Lecture notes: editing an antibody against a YdhG-like domain

The binder covers a patch made mostly of helix, with a strand and a connecting loop at its side. The patch mixes acidic side chains with greasy ones, and a proline sits in the loop, so a good partner here needs both positive charge and hydrophobic surface. The target is a YdhG-like domain-containing protein from unclassified Microbacteriaceae, and the binder is an antibody Fv with one heavy and one light variable domain. The structures and the binding outcomes below all come from a prediction model, not from measurement, and whether any design really binds is unknown.

Target sequence: MAAPFLDAEDYLAHQSTDQANALRTLMDAIGESFPELEVTLAWNVPHFRQGKDYVAGLSAAKDWVSFSPWSKKVMGALRDRLAGYSTTENLIRIGLDHSIDTALFIDLVAARLDEIASDSGL
Starting antibody, heavy then light: VH: EVQLEESGPELVKPGASVKISCKASGYDSTVYARNWLRQKPGQGLEWIGWVSKYKTKYNEKFKDKATLTADTSSSIVYMHLSSLTSDDNAVYFCTRRKFLDYKRYWGEGTLLTVSS VL: DILMTQTPLSLPVSLGDQASISCRSSQSLVNSNGNTLLEWYLQKPGQSPTLLIYKVSNRASGVPDRFSGSGSGTDFTLKISRVEAEDLGVYYCFQSRKYPLTFGAGTKLEVK

Numbering runs sequentially along each chain. In the starting model, the heavy chain does most of the work. Its CDR-H3 reaches target Arg24, Met27, Asp28 and Glu32, its CDR-H2 covers Phe34 to Glu36 and the helix around Ile106, and its CDR-H1 lies along Ala29 to Ser33. The light chain contacts target Glu9, Glu36 and the strand from Glu38 to Thr40. Each design edits the incumbent, which at first is this starting antibody.

1. Bearing the heavy Tyr54 to Asn and heavy Leu100 to Glu substitutions, the binder is predicted to bind the target far less strongly. In the incumbent, Tyr54 in CDR-H2 rests on target Phe34, Ile106 and Ala110 and hydrogen-bonds to Asp107. Leu100 in CDR-H3 sits against Arg24, Met27 and Asp28, and its backbone hydrogen-bonds to Asp28. After the edits, the model cannot place either new side chain reliably. Both edits give up hydrophobic surface, which probably hurts, but the pair does not show which one matters more. The incumbent stays.

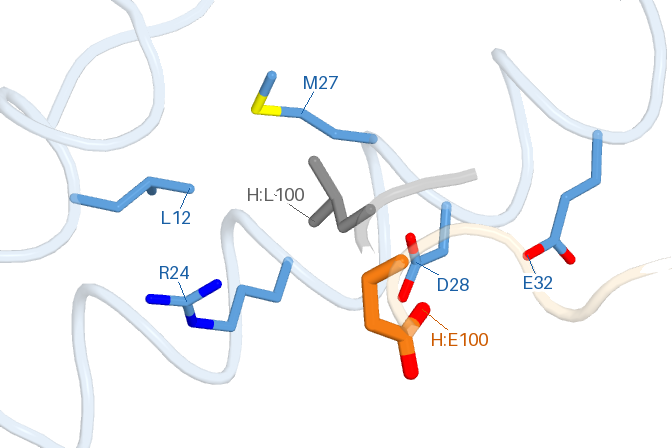
Close-up of heavy Leu100 to Glu, laid onto the earlier design's pose, with the old side chain gray, the new one orange and target Leu12, Arg24, Met27, Asp28 and Glu32 blue. Each close-up shows one of several predicted models, with close polar atoms joined by dashes; the text follows the consensus of the predictions, so the two can differ.

2. Relative to the incumbent, light Ser32 to Tyr together with light Arg97 to His is predicted to weaken the association with the target. Ser32 in CDR-L1 hydrogen-bonds to target Glu38, whereas Tyr32 leans on target Lys52 instead. Arg97 in CDR-L3 only grazes Glu38, and His97 makes no lasting contact. Light Asn31 and Asn33 now hydrogen-bond to Glu38, but Asn33 gives up its bond to the backbone of Val39, and heavy Phe99 loses its backbone bond to Glu32. The much larger tyrosine may force this rearrangement, though the edits are not separated. The incumbent stays.

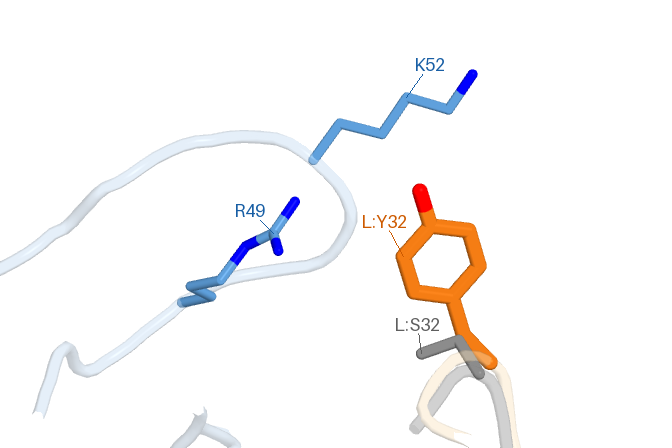
Close-up of light Ser32 to Tyr, with the old binder laid onto the new pose and target Arg49 and Lys52 drawn.

3. Flagging heavy Ser52 to Asn with heavy Lys98 to Arg: by prediction, probably tighter than the incumbent. Ser52 in CDR-H2 makes only slight contact with target Ser33, while the side chain of Asn52 hydrogen-bonds to that residue's backbone. Lys98 in CDR-H3 has only a slight touch on target Glu32, while Arg98 lies against it. A longer polar side chain and a larger positive one plausibly suit these two spots, but the credit is shared. Both edits are carried forward.

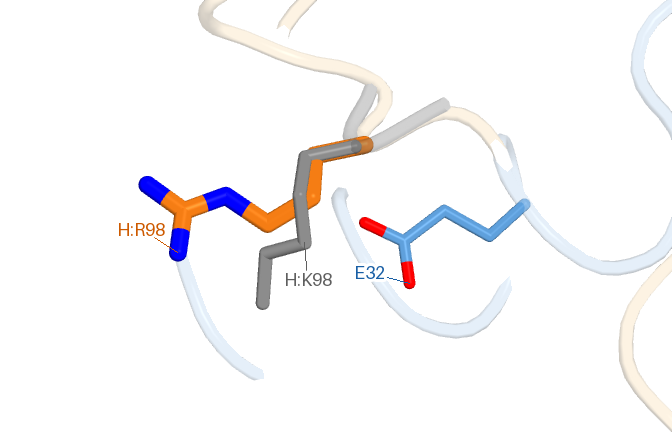
Close-up of heavy Lys98 to Arg beside target Glu32.

4. Binding to the target under heavy Val31 to Leu is predicted to be improved. This CDR-H1 residue keeps its backbone hydrogen bond to target Ser33. Its side chain, which touched Ile106 as valine, now covers Ala103 as well, and neighboring heavy Tyr32 also comes to rest on Ile106. The likely reason is size: leucine offers more hydrophobic surface to a greasy stretch of helix. The edit stands alone, so the predicted gain belongs to it, and it is carried forward.

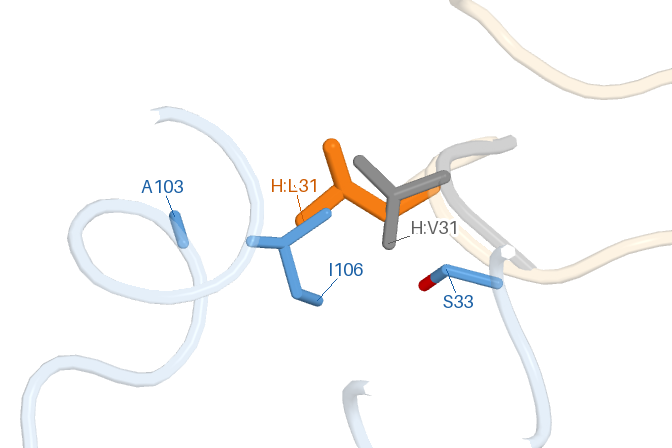
Close-up of heavy Val31 to Leu, with target Ser33, Ala103 and Ile106 drawn.

5. Bearing the heavy Asp101 to Lys and heavy Lys103 to Thr substitutions, the binder is predicted to bind the target more strongly. Both residues lie late in CDR-H3, and neither makes a lasting contact beforehand. Afterwards Lys101 just brushes target Asp28, and Thr103 still touches nothing. The clearer change is nearby, where heavy Arg98 gains a salt bridge with target Glu32. Replacing a negative charge with a positive one near acidic residues may help, but the contacts explain the gain only in part and the edits are not separated. Both are carried forward.

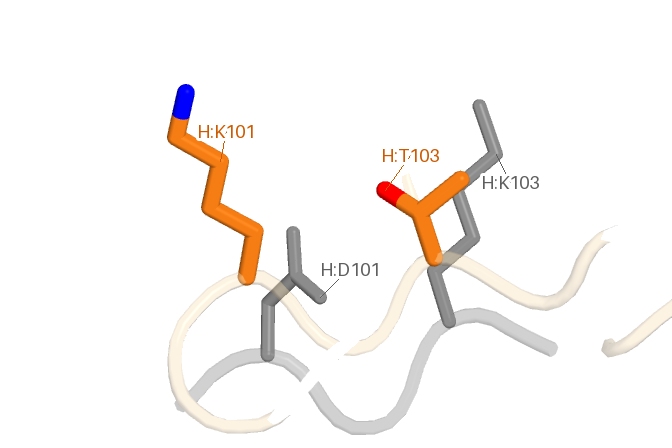
Close-up of heavy Asp101 to Lys and heavy Lys103 to Thr, where no target residue is close enough to be drawn.

6. Relative to the incumbent, heavy Trp50 to Arg together with heavy Asn52 to Tyr is predicted to weaken the association with the target greatly. Both positions are in CDR-H2. Trp50 lies against target Pro35, and the side chain of Asn52 hydrogen-bonds to the backbone of Ser33. With the edits, the model finds no dependable placement for either residue. Arginine lacks the aromatic surface that tryptophan offers the proline, which may be part of the cause, but the two losses cannot be told apart. The incumbent stays.

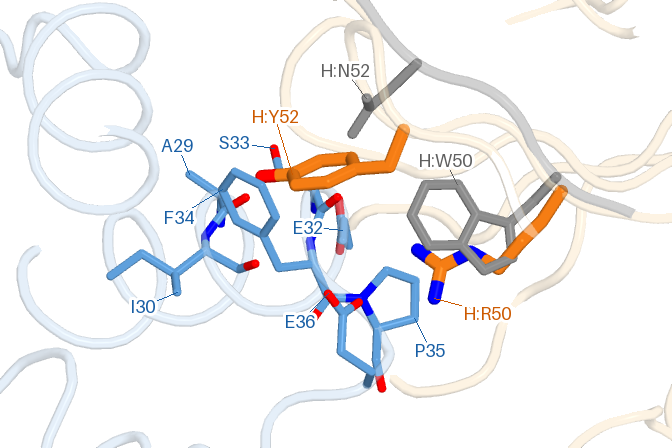
Close-up of heavy Trp50 to Arg and heavy Asn52 to Tyr, laid onto the earlier design's pose, with target residues from Ala29 to Glu36 drawn.

7. Flagging light Lys98 to Glu with light Tyr99 to Pro: by prediction, probably indistinguishable from the incumbent. Both sit in CDR-L3. Position 98 has no lasting contact with the target before or after. Tyr99 rests on target Glu36, and Pro99 loses that contact. Either the contact counts for little in the model, or the two edits offset each other. The incumbent stays.

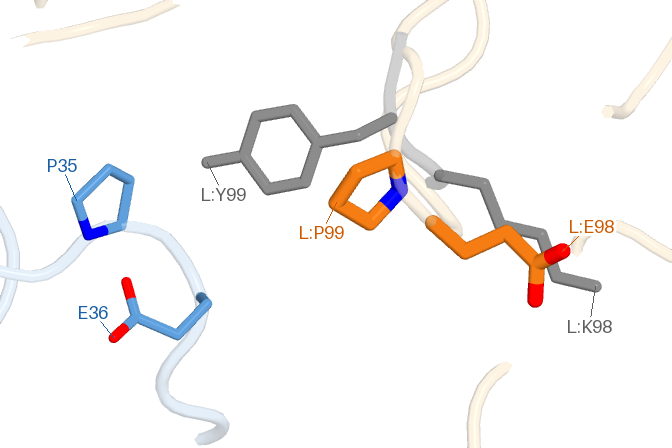
Close-up of light Lys98 to Glu and light Tyr99 to Pro, with target Pro35 and Glu36 drawn.

8. Binding to the target under heavy Arg96 to Gln and heavy Phe99 to Asp is predicted to be severely impaired. In CDR-H3, Arg96 forms a salt bridge with target Glu32. Phe99 is surrounded by Met27, Asp28, Gly31, Glu32, Val39 and Phe48, and its backbone hydrogen-bonds to Glu32. Neither replacement is placed reliably. Putting a negative charge where a greasy ring sat, close to acidic residues, is probably unfavorable, though the share due to Arg96 remains open. The incumbent stays.

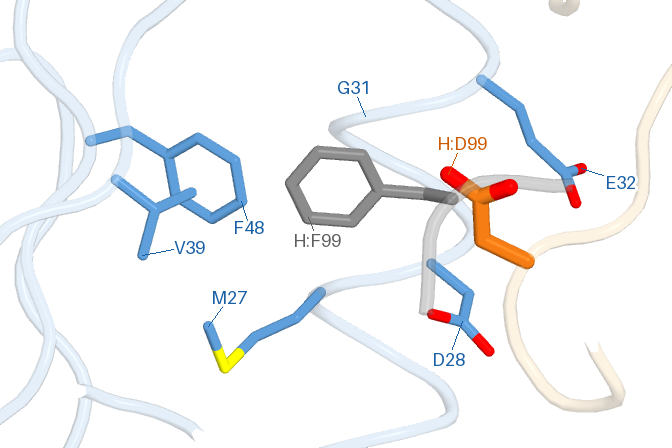
Close-up of heavy Phe99 to Asp, with target Met27, Asp28, Gly31, Glu32, Val39 and Phe48 drawn.

9. Bearing the heavy Tyr32 to Thr and heavy Arg98 to Lys substitutions, the binder is predicted to bind the target far less strongly. Tyr32 in CDR-H1 covers target Ala29 and Glu32. Arg98 in CDR-H3 lies on Glu32 and forms salt bridges with both Asp28 and Glu32. The model is unsure where either new side chain goes. Threonine is much smaller than tyrosine and probably covers less of the helix, but this pair alone cannot divide the blame. The incumbent stays.

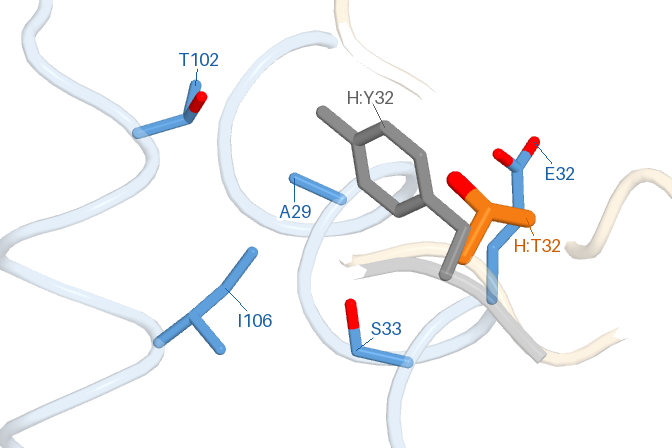
Close-up of heavy Tyr32 to Thr, with target Ala29, Glu32, Ser33, Thr102 and Ile106 drawn.

10. Relative to the incumbent, heavy Arg98 to Lys together with light Ser32 to Lys is predicted to weaken the association with the target greatly. Lys98 loses both salt bridges and merely skims target Glu32. In CDR-L1, Ser32 gives up its hydrogen bond to target Glu38, and Lys32 has only fleeting contact with Glu38 and Gly51. Opposite charge near Glu38 evidently does not guarantee a salt bridge in the model. The two edits are again confounded, and the incumbent stays.

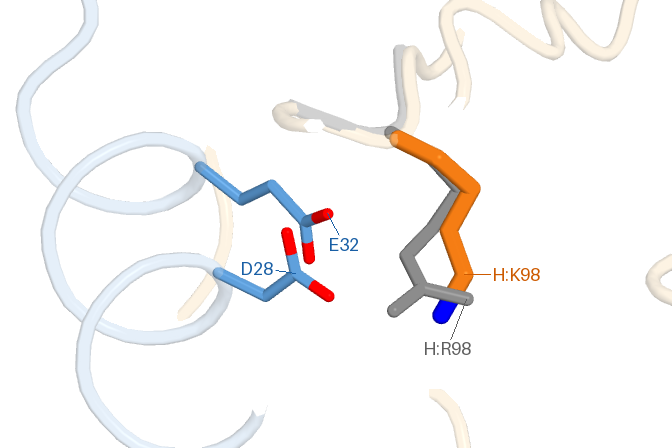
Close-up of heavy Arg98 to Lys, with target Asp28 and Glu32 drawn.

11. Flagging heavy Lys55 to Phe: by prediction, probably looser than the incumbent. This CDR-H2 lysine forms a salt bridge with target Glu36. Phe55 turns to greasy neighbors instead, resting on target Phe34 and Leu113. The new hydrophobic contact probably does not repay the lost charge pairing. The incumbent stays.

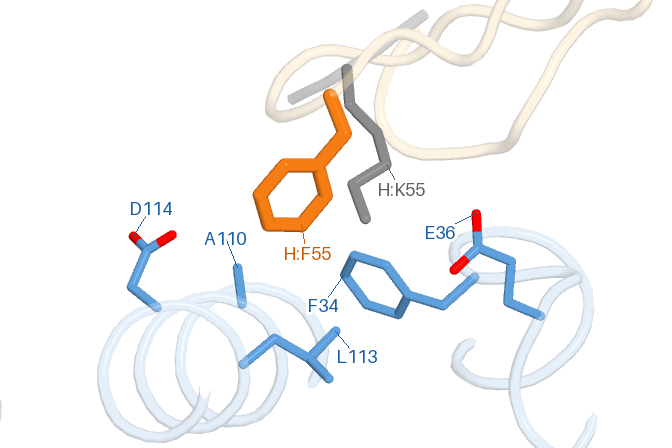
Close-up of heavy Lys55 to Phe, with target Phe34, Glu36, Ala110, Leu113 and Asp114 drawn.

12. Binding to the target under heavy Ala33 to Thr and light Lys55 to Met is predicted to be severely impaired. In CDR-H1, Thr33 keeps the backbone-to-backbone hydrogen bond with target Glu32 and the contact with Pro35, and its side chain even adds hydrogen bonds to the backbone of Glu32 and Ser33. In CDR-L2, Lys55 loses its salt bridge with target Glu9, since uncharged methionine cannot form one. That loss may contribute, but the contacts do not account for so large a drop. The incumbent stays.

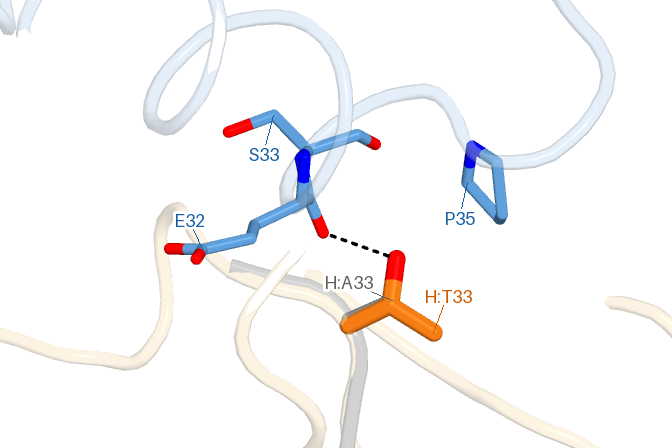
Close-up of heavy Ala33 to Thr, with target Glu32, Ser33 and Pro35 drawn.

13. Bearing the heavy Arg96 to Asn and light Asn33 to Gly substitutions, the binder is predicted to bind the target less strongly. Arg96 loses its salt bridge and its contact with target Glu32, and Asn96 replaces neither. In CDR-L1, the side chain of Asn33 hydrogen-bonds to the backbone of target Val39 and lies on Thr40, while Gly33 only skims the strand. Light Ser32 gains a backbone hydrogen bond to Glu38. Both edits remove side-chain contacts, which probably outweighs that gain, but their shares are unknown. The incumbent stays.

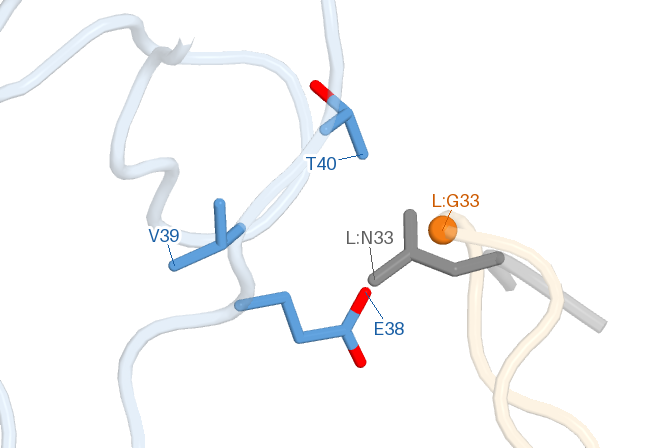
Close-up of light Asn33 to Gly, with target Glu38, Val39 and Thr40 drawn.

14. Relative to the incumbent, heavy Arg98 to Lys on its own is predicted to weaken the association with the target greatly. The salt bridges to target Asp28 and Glu32 vanish, leaving a slight touch on Glu32. Lysine has the same charge, so charge alone is not enough, and arginine's larger head group probably matters. This single edit shows that the change is costly by itself in the model, which fits designs 9 and 10 without clearing their partner edits. The incumbent stays.

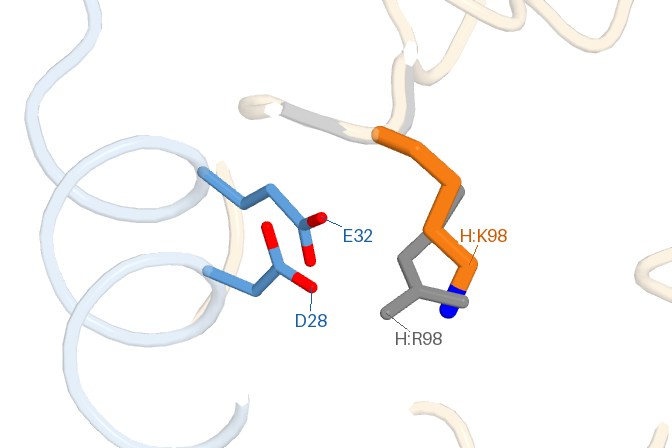
Close-up of heavy Arg98 to Lys as a single edit, with target Asp28 and Glu32 drawn.

15. Flagging heavy Tyr54 to Phe with light Tyr99 to Arg: by prediction, probably indistinguishable from the incumbent. Phe54 keeps the contacts with target Phe34, Ile106 and Ala110 but loses the hydrogen bond to Asp107. Arg99 stays against target Glu36 and adds a salt bridge to it. Heavy Trp50 gains a hydrogen bond to Glu36, while heavy Lys55 loses its salt bridge there. Gains and losses probably cancel, with two positive side chains near one glutamate. The incumbent stays.

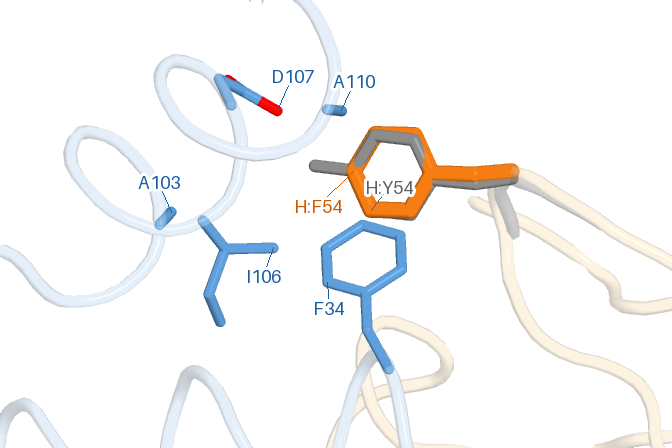
Close-up of heavy Tyr54 to Phe, with target Phe34, Ala103, Ile106, Asp107 and Ala110 drawn.

The best design overall is the one reached at design 5. It carries heavy Val31 to Leu, Ser52 to Asn, Lys98 to Arg, Asp101 to Lys and Lys103 to Thr, and it is predicted to bind far more strongly than the starting antibody.

Final antibody, heavy then light: VH: EVQLEESGPELVKPGASVKISCKASGYDSTLYARNWLRQKPGQGLEWIGWVNKYKTKYNEKFKDKATLTADTSSSIVYMHLSSLTSDDNAVYFCTRRRFLKYTRYWGEGTLLTVSS VL: DILMTQTPLSLPVSLGDQASISCRSSQSLVNSNGNTLLEWYLQKPGQSPTLLIYKVSNRASGVPDRFSGSGSGTDFTLKISRVEAEDLGVYYCFQSRKYPLTFGAGTKLEVK

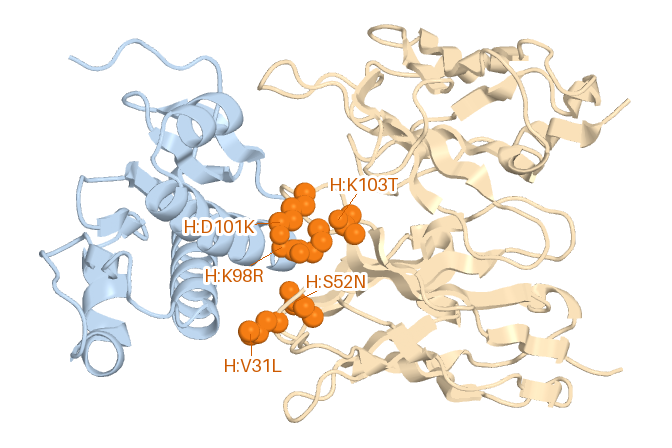
The whole final complex, with the target pale blue, the binder pale orange and the side chains that differ from the start shown as orange spheres.

What this target wants from a binder, as far as the predictions go, is a heavy chain that pairs positive charge with greasy surface. The firmest lessons come from single edits. Heavy position 98 favors arginine over lysine, facing target Asp28 and Glu32. Heavy 31 favors leucine over valine, against Ala103 and Ile106. Heavy 55 favors lysine over phenylalanine, opposite Glu36.

Other lessons rest on paired edits and stay tentative. The predictions favor keeping heavy Trp50 on Pro35, Asn52 at the Ser33 backbone, Tyr32 on the helix, Arg96 at Glu32, and the hydrophobic Phe99 and Leu100 in CDR-H3. At heavy 54 an aromatic ring seems to be what counts, since phenylalanine was tolerated in company and asparagine was not. In the light chain, Ser32, Asn33 and Lys55 look worth keeping, while position 99 appears more forgiving.

The predictions advise against acidic side chains at heavy 99 and 100, beside the target's own acids, and against trading a charge pair for greasy contact at heavy 55. They also caution that an added hydrogen bond, as at heavy Thr33, does not ensure a better design.